# A helical minibinder against TsaE

The starting design is a 74-residue minibinder that lays two helices against TsaE, a tRNA threonylcarbamoyladenosine biosynthesis protein from Actinomycetota.

Target sequence: MQLLSSSPEETEAIAGRIARELRVGDVVTVSGELGAGKTTFVRGACRELGVTAPVTSPTYTIGHRYEGEPDVSHLDLYRFTGVSPAEWGDLEPYFENAIVFVEWPEAAGSGLPAVRLQVRLDHSDPGRADEGRRSIRLDGADAALVERLGRADPGVRHRDRPGDERARR

Starting design: MSEVERKLAEIEALLAEAAEGIERTDELMERLRRAGGEEARRIRRDLQREYDRVLELKLRANALVDEVRALLAQ

On binder helix 1, I22 rests against target Y78 and R79, T25 hydrogen-bonds to Y78, and D26 forms a salt bridge with R79. Helix 2 runs from target L34, past Y78 and W104, to E106 and A107, making both side-chain and backbone contacts.

Nothing here is measured: the structures are computed, and the effect of each edit is inferred from how a model rates the interface. Each design is built on and compared with the best so far, called the reference, which is initially the starting design.

## The contact face of helix 2

What does V54L + L59E do to the starting design?

Result: The pair is predicted to weaken binding greatly, and no reliable pose emerges. In the reference, binder V54 touches target Y78, and L59 lies against target E106. Leucine may crowd the tyrosine, while glutamate would bring like charges together. Either could be responsible.

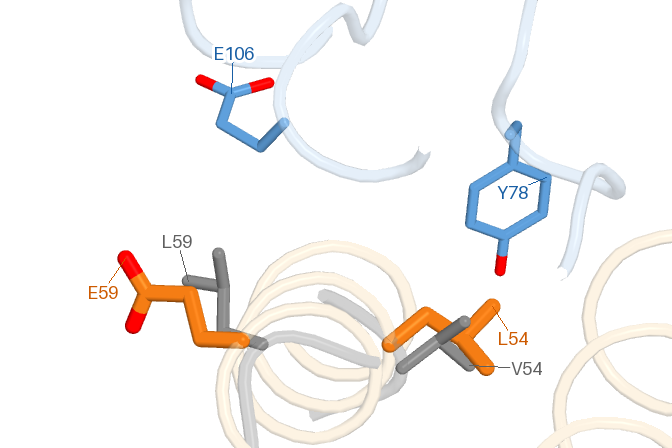
V54L + L59E is laid onto the reference pose near target Y78 and E106, with old side chains gray, new ones orange and target residues blue. Each close-up shows one of several predicted models, with close polar atoms joined by dashes; a bond that most other predictions lack is treated as absent in the text.

How does L47Q + Y51F fare?

Result: It is predicted to be deleterious, and the binder's placement becomes uncertain. Binder L47 and Y51 both cover target L34 in the reference, with Y51 also meeting Y78 and W104. Glutamine makes this hydrophobic patch more polar, and phenylalanine drops the tyrosine hydroxyl; their effects cannot be separated.

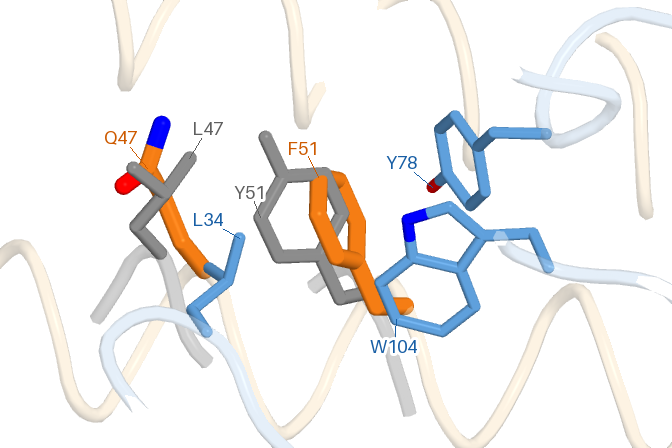
L47Q + Y51F is shown with target L34, Y78 and W104.

What follows from Q48M + N62W?

Result: Binding is predicted to be severely impaired. In the reference, binder Q48 hydrogen-bonds to the backbone of target L34, and N62 to that of E106. Methionine lacks glutamine's amide, and tryptophan is much bulkier than asparagine, so both bonds may be lost, though there is no dependable pose to confirm it.

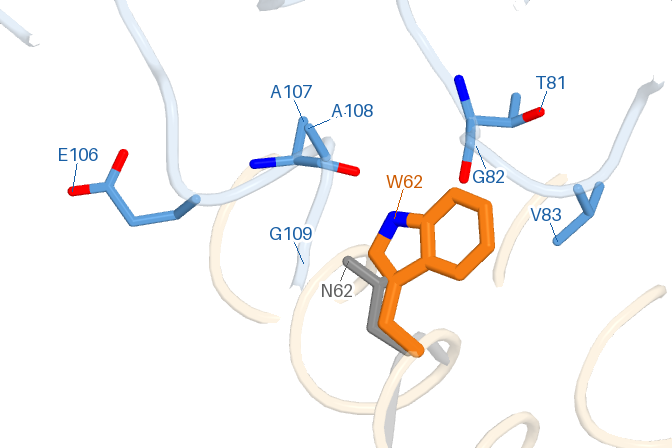
N62W is overlaid on the reference pose among target T81 to V83 and E106 to G109.

How does L55V + K58A compare with the reference?

Result: These edits are predicted to weaken binding, and they leave the pose unresolved. Binder L55 sits against target W104 and E106 in the reference, while K58 hydrogen-bonds to the backbone of Y78 and F80. Valine keeps a hydrophobic surface, but alanine cannot replace lysine's amino group, making K58A the likelier cause on chemical grounds.

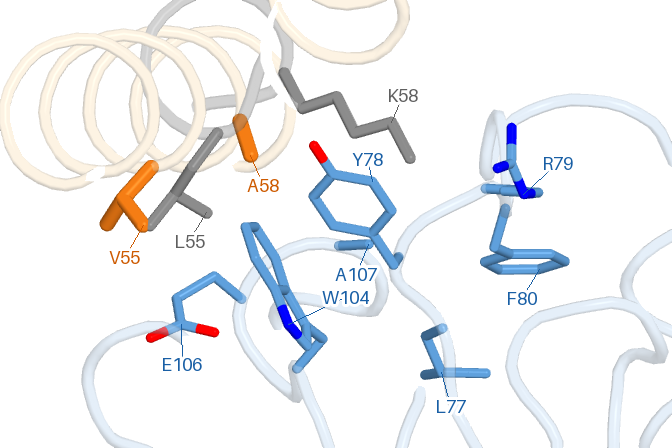
L55V + K58A appears with target Y78, F80, W104 and E106.

What is the effect of L55K + L59M?

Result: The combination is predicted to impair binding, with no trustworthy placement. Both binder leucines originally contact target E106, and L55 also meets W104. Lysine could in principle pair with E106, but the result suggests that this surface prefers nonpolar packing. The more flexible methionine may also contribute.

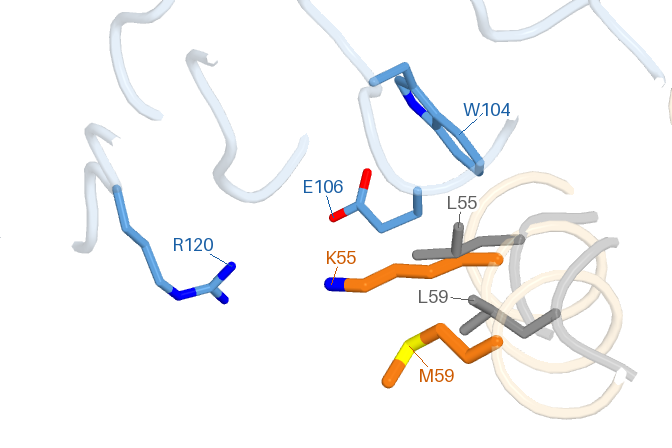
L55K + L59M is drawn beside target W104, E106 and R120.

What happens with K58L + N62S?

Result: The edits are predicted to be strongly deleterious, and the binder finds no settled position. Leucine cannot make binder K58's hydrogen bonds to the target backbone at Y78 and F80. Serine may be too short to reach the E106 backbone as N62 does.

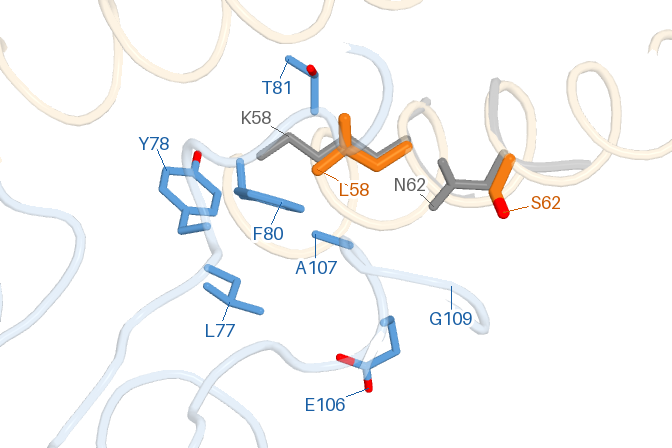
K58L + N62S is placed on the reference pose near target Y78, F80, E106 and A107.

## Around target Y60, Y78 and W104

How does M29R + L55V affect the design?

Result: It is predicted to improve binding. Binder M29 only grazes target T59, Y60 and R79, whereas R29 hydrogen-bonds to Y60, plausibly through its long reach and polar tip. Binder V55 keeps the contacts with target W104 and E106, which adds to the suspicion that K58A caused the earlier loss. Neither M29R nor L55V is tested alone, and both enter the reference.

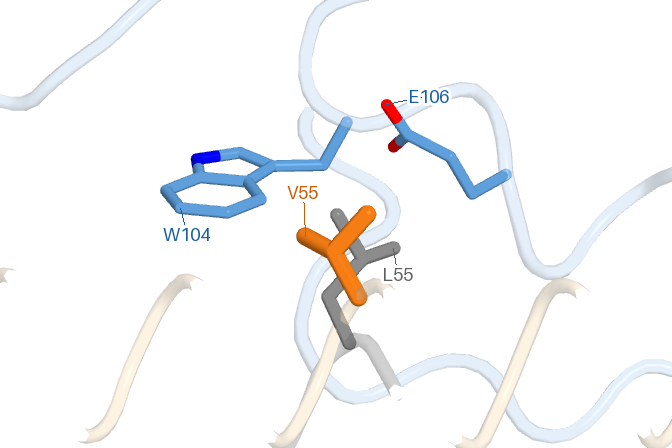
L55V is shown against target W104 and E106.

What does V54T + K58S do?

Result: Binding is predicted to weaken sharply, and no clear pose remains. Threonine resembles valine in shape but puts a hydroxyl where binder V54 meets target Y78. Serine probably cannot span the distance that K58 bridges to the target backbone, so being polar may not be enough there.

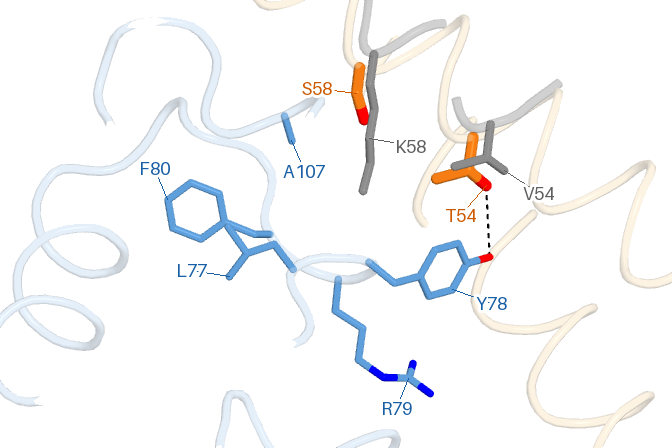
V54T + K58S appears with target L77 to F80 and A107.

How does E23D + V55Y turn out?

Result: This pair is predicted to be highly deleterious, leaving the placement in doubt. Binder E23 has no lasting target contact in the reference, while V55 fits against target W104 and E106. A tyrosine ring may be too large there, although aspartate could also destabilize helix 1.

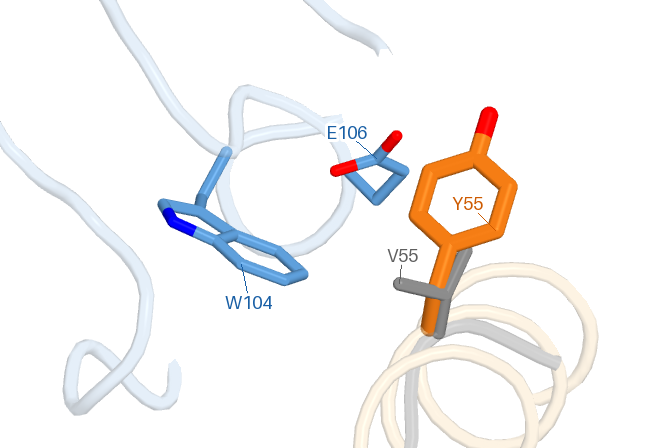
V55Y is superimposed on the reference pose beside target W104 and E106.

## The target loop at G82 and V83

What comes of L59V + N62R?

Result: The edits are predicted to strengthen binding, and both are carried forward. Binder V59 still touches target E106. R62 trades asparagine's hydrogen bonds to the target backbone at E106 and A107 for one at G82. Elsewhere, binder K58 gains a bond to the backbone of target L77 and binder V65 meets target V83, while D66 loses its bond to target S110. Closer engagement of the L77 to V83 loop may outweigh the losses.

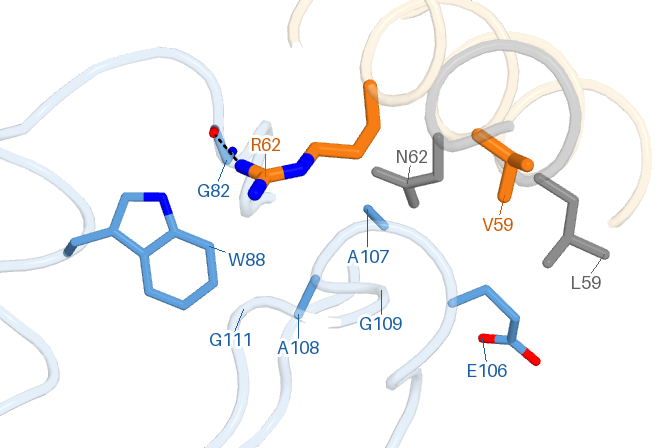
L59V + N62R is shown with target G82, W88 and E106 to G109.

What is the outcome of L8E + V65A?

Result: It is predicted to be strongly beneficial, and this design becomes the reference. Binder position 8 makes no persistent target contact before or after, and A65 keeps the contact with target V83. Binder R62 now lies against target G82 and hydrogen-bonds to the backbone of A107 and A108 instead. The smaller alanine may permit this rearrangement, but an indirect effect of E8 is also possible.

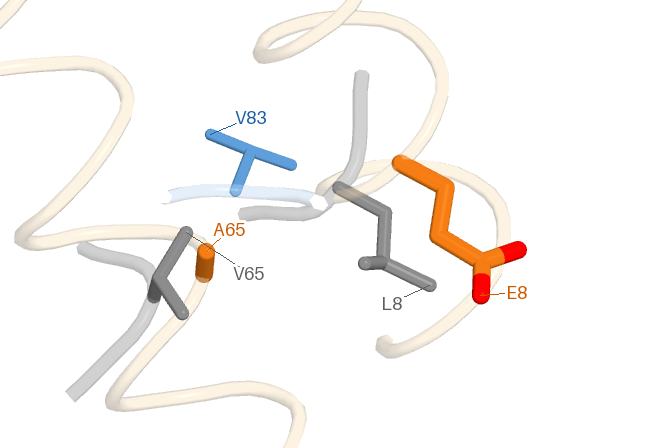
L8E + V65A is drawn with target V83.

How does the design respond to I11K + G21D?

Result: Binding is predicted to be greatly impaired. K11 loses the contact that binder I11 makes with target V83, and D21 has no regular partner where glycine brushes target Y78. Binder A65 also leaves V83, and R62 loses its G82 contact and A108 bond. A charge beside hydrophobic V83 may loosen this whole end, though G21D could share the blame.

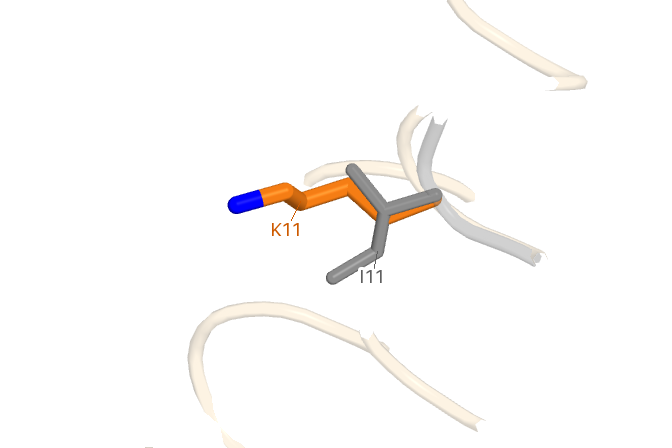
I11K is shown with the old binder laid onto the new pose and no target residue near enough to draw.

## Target Y78 and the surfaces flanking it

What does I22M + Y51W change?

Result: The pair is predicted to weaken binding substantially. Binder M22 retains target Y78 and R79, and W51 retains Y78 and W104 but loses L34. Binder Q48 gives up its E33 contact and L34 backbone bond, and T25 stops packing against Y78. New contacts from binder D26 to Y78, and from R29 to L34 and Y78, apparently do not compensate. The larger ring may be shifting its neighbors.

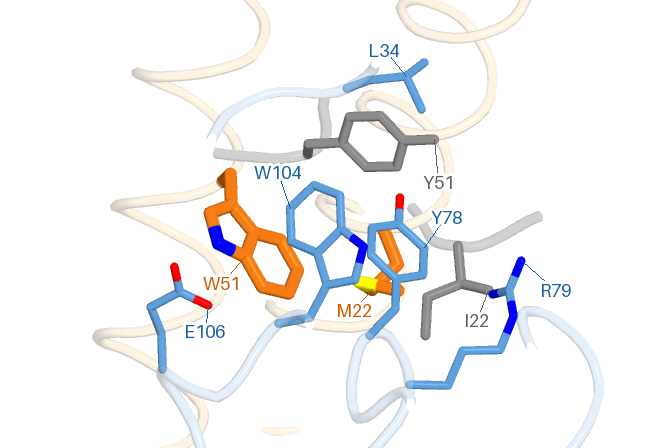
I22M + Y51W appears among target L34, Y78, R79 and W104.

How does K58D + R62S compare?

Result: It is predicted to be very deleterious, with no credible pose. In the reference, binder K58 and R62 donate hydrogen bonds to the target backbone around Y78 and A107, respectively. Aspartate is short and negative, a poor partner for carbonyl oxygens, and serine lacks arginine's reach, so both sets of bonds are probably lost.

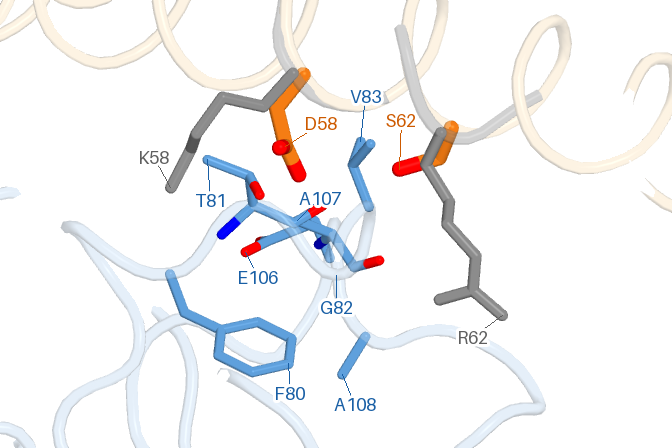
K58D + R62S is laid onto the reference pose near target F80, G82, A107 and A108.

What effect does I22R + V54I have?

Result: These edits are predicted to impair binding severely, and the binder cannot be placed reliably. Binder I22 and V54 both contact target Y78 in the reference. Arginine would bring a positive charge near target R79, and isoleucine may crowd Y78, as leucine may have done earlier.

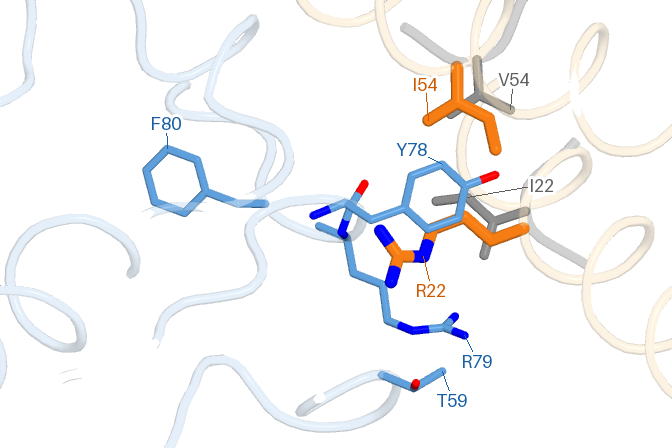
I22R + V54I is overlaid on the reference pose beside target T59, Y78 and R79.

Where does L15M + I22T lead?

Result: Binding is predicted to weaken greatly, and the pose is uncertain. In the reference, binder L15 covers target T81 and V83, while I22 covers Y78 and R79. Methionine changes the shape at the first site and threonine offers less hydrophobic surface at the second, so either may spoil the fit.

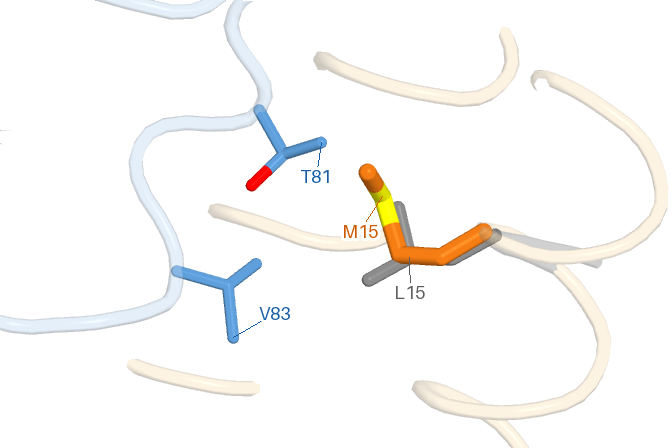
L15M is placed on the reference pose next to target T81 and V83.

What does V55E + V59A do to the reference?

Result: The pair is predicted to impair binding sharply, and it yields no convincing pose. In the reference, binder V55 rests against target W104 and E106, and binder V59 against E106. Glutamate would set a negative charge beside E106 and the tryptophan ring, while alanine may be too small to keep its contact. Either could account for the loss.

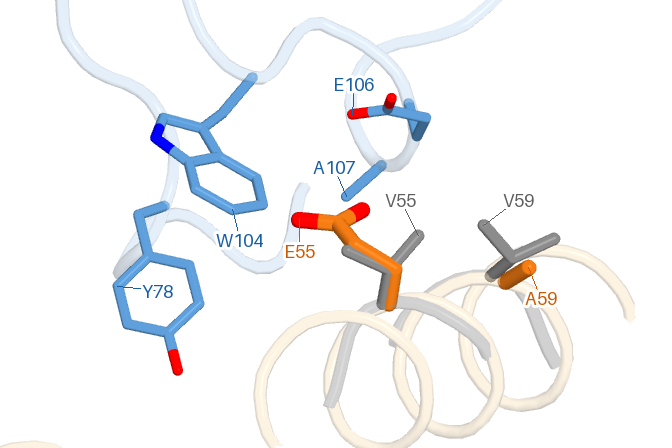
V55E + V59A is laid onto the reference pose near target Y78, W104, E106 and A107.

How does Y51F + R62N fare?

Result: The combination is predicted to be strongly deleterious. Binder F51 keeps target L34, Y78 and W104, so the contacts reveal no cost of losing the hydroxyl. Binder N62 bonds to the backbone of target T81 and A107 and touches G109, but lacks arginine's contacts with G82 and A108. Binder K58 also loses its bond to target L77. This points toward R62N, although Y51F appears in an earlier unfavorable pair too.

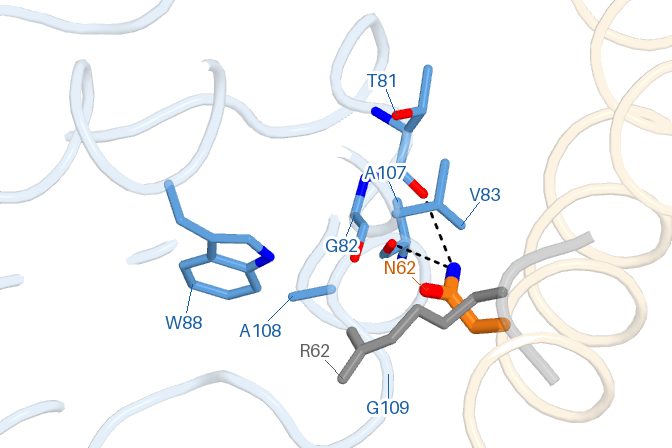
R62N is shown among target T81 to V83, W88 and A107 to G109.

## The interface as a whole

The best design carries L8E + M29R + L55V + L59V + N62R + V65A. Together, these edits are predicted to strengthen binding greatly over the starting design, and the interface is modelled with confidence.

Final design: MSEVERKEAEIEALLAEAAEGIERTDELRERLRRAGGEEARRIRRDLQREYDRVVELKVRARALADEVRALLAQ

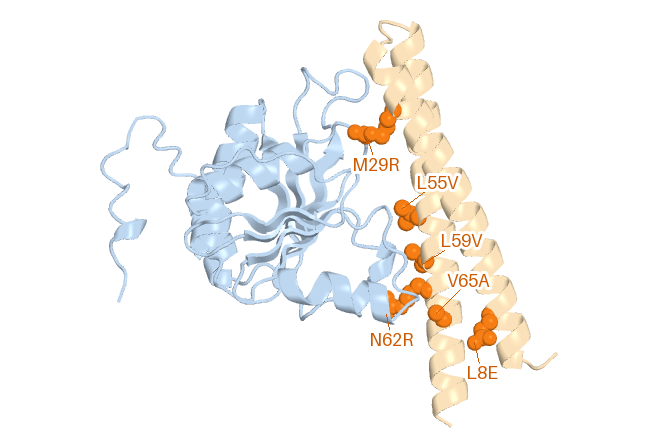
The whole final complex is shown with the target pale blue, the binder pale orange and the side chains that differ from the start as orange spheres.

Because the edits come in pairs, the preference at any single position is an inference. At the center, the predictions favor a close fit around target Y78 from binder I22, T25, Y51 and V54, with a hydrogen bond from T25 and a salt bridge from binder D26 to target R79. On one side, binder R44, L47 and Y51 cover target L34, and the amide of Q48 bonds to its backbone. Compact nonpolar side chains such as valine at binder positions 55 and 59 suit the surface of target W104 and E106.

The predictions also favor long, positively charged hydrogen-bond donors facing the target backbone: binder K58 for target L77, Y78 and F80, and binder R62 for target A107 and A108. Around target V83, they favor hydrophobic binder I11 and L15 with a small alanine at 65.

They argue against replacing binder K58, putting serine or tryptophan at 62, placing a charge at 11, 22, 55 or 59, and adding bulk at 51, 54 or 55. Even conservative swaps beside target Y78, at binder positions 22, 51 and 54, appear only in designs predicted to bind more weakly.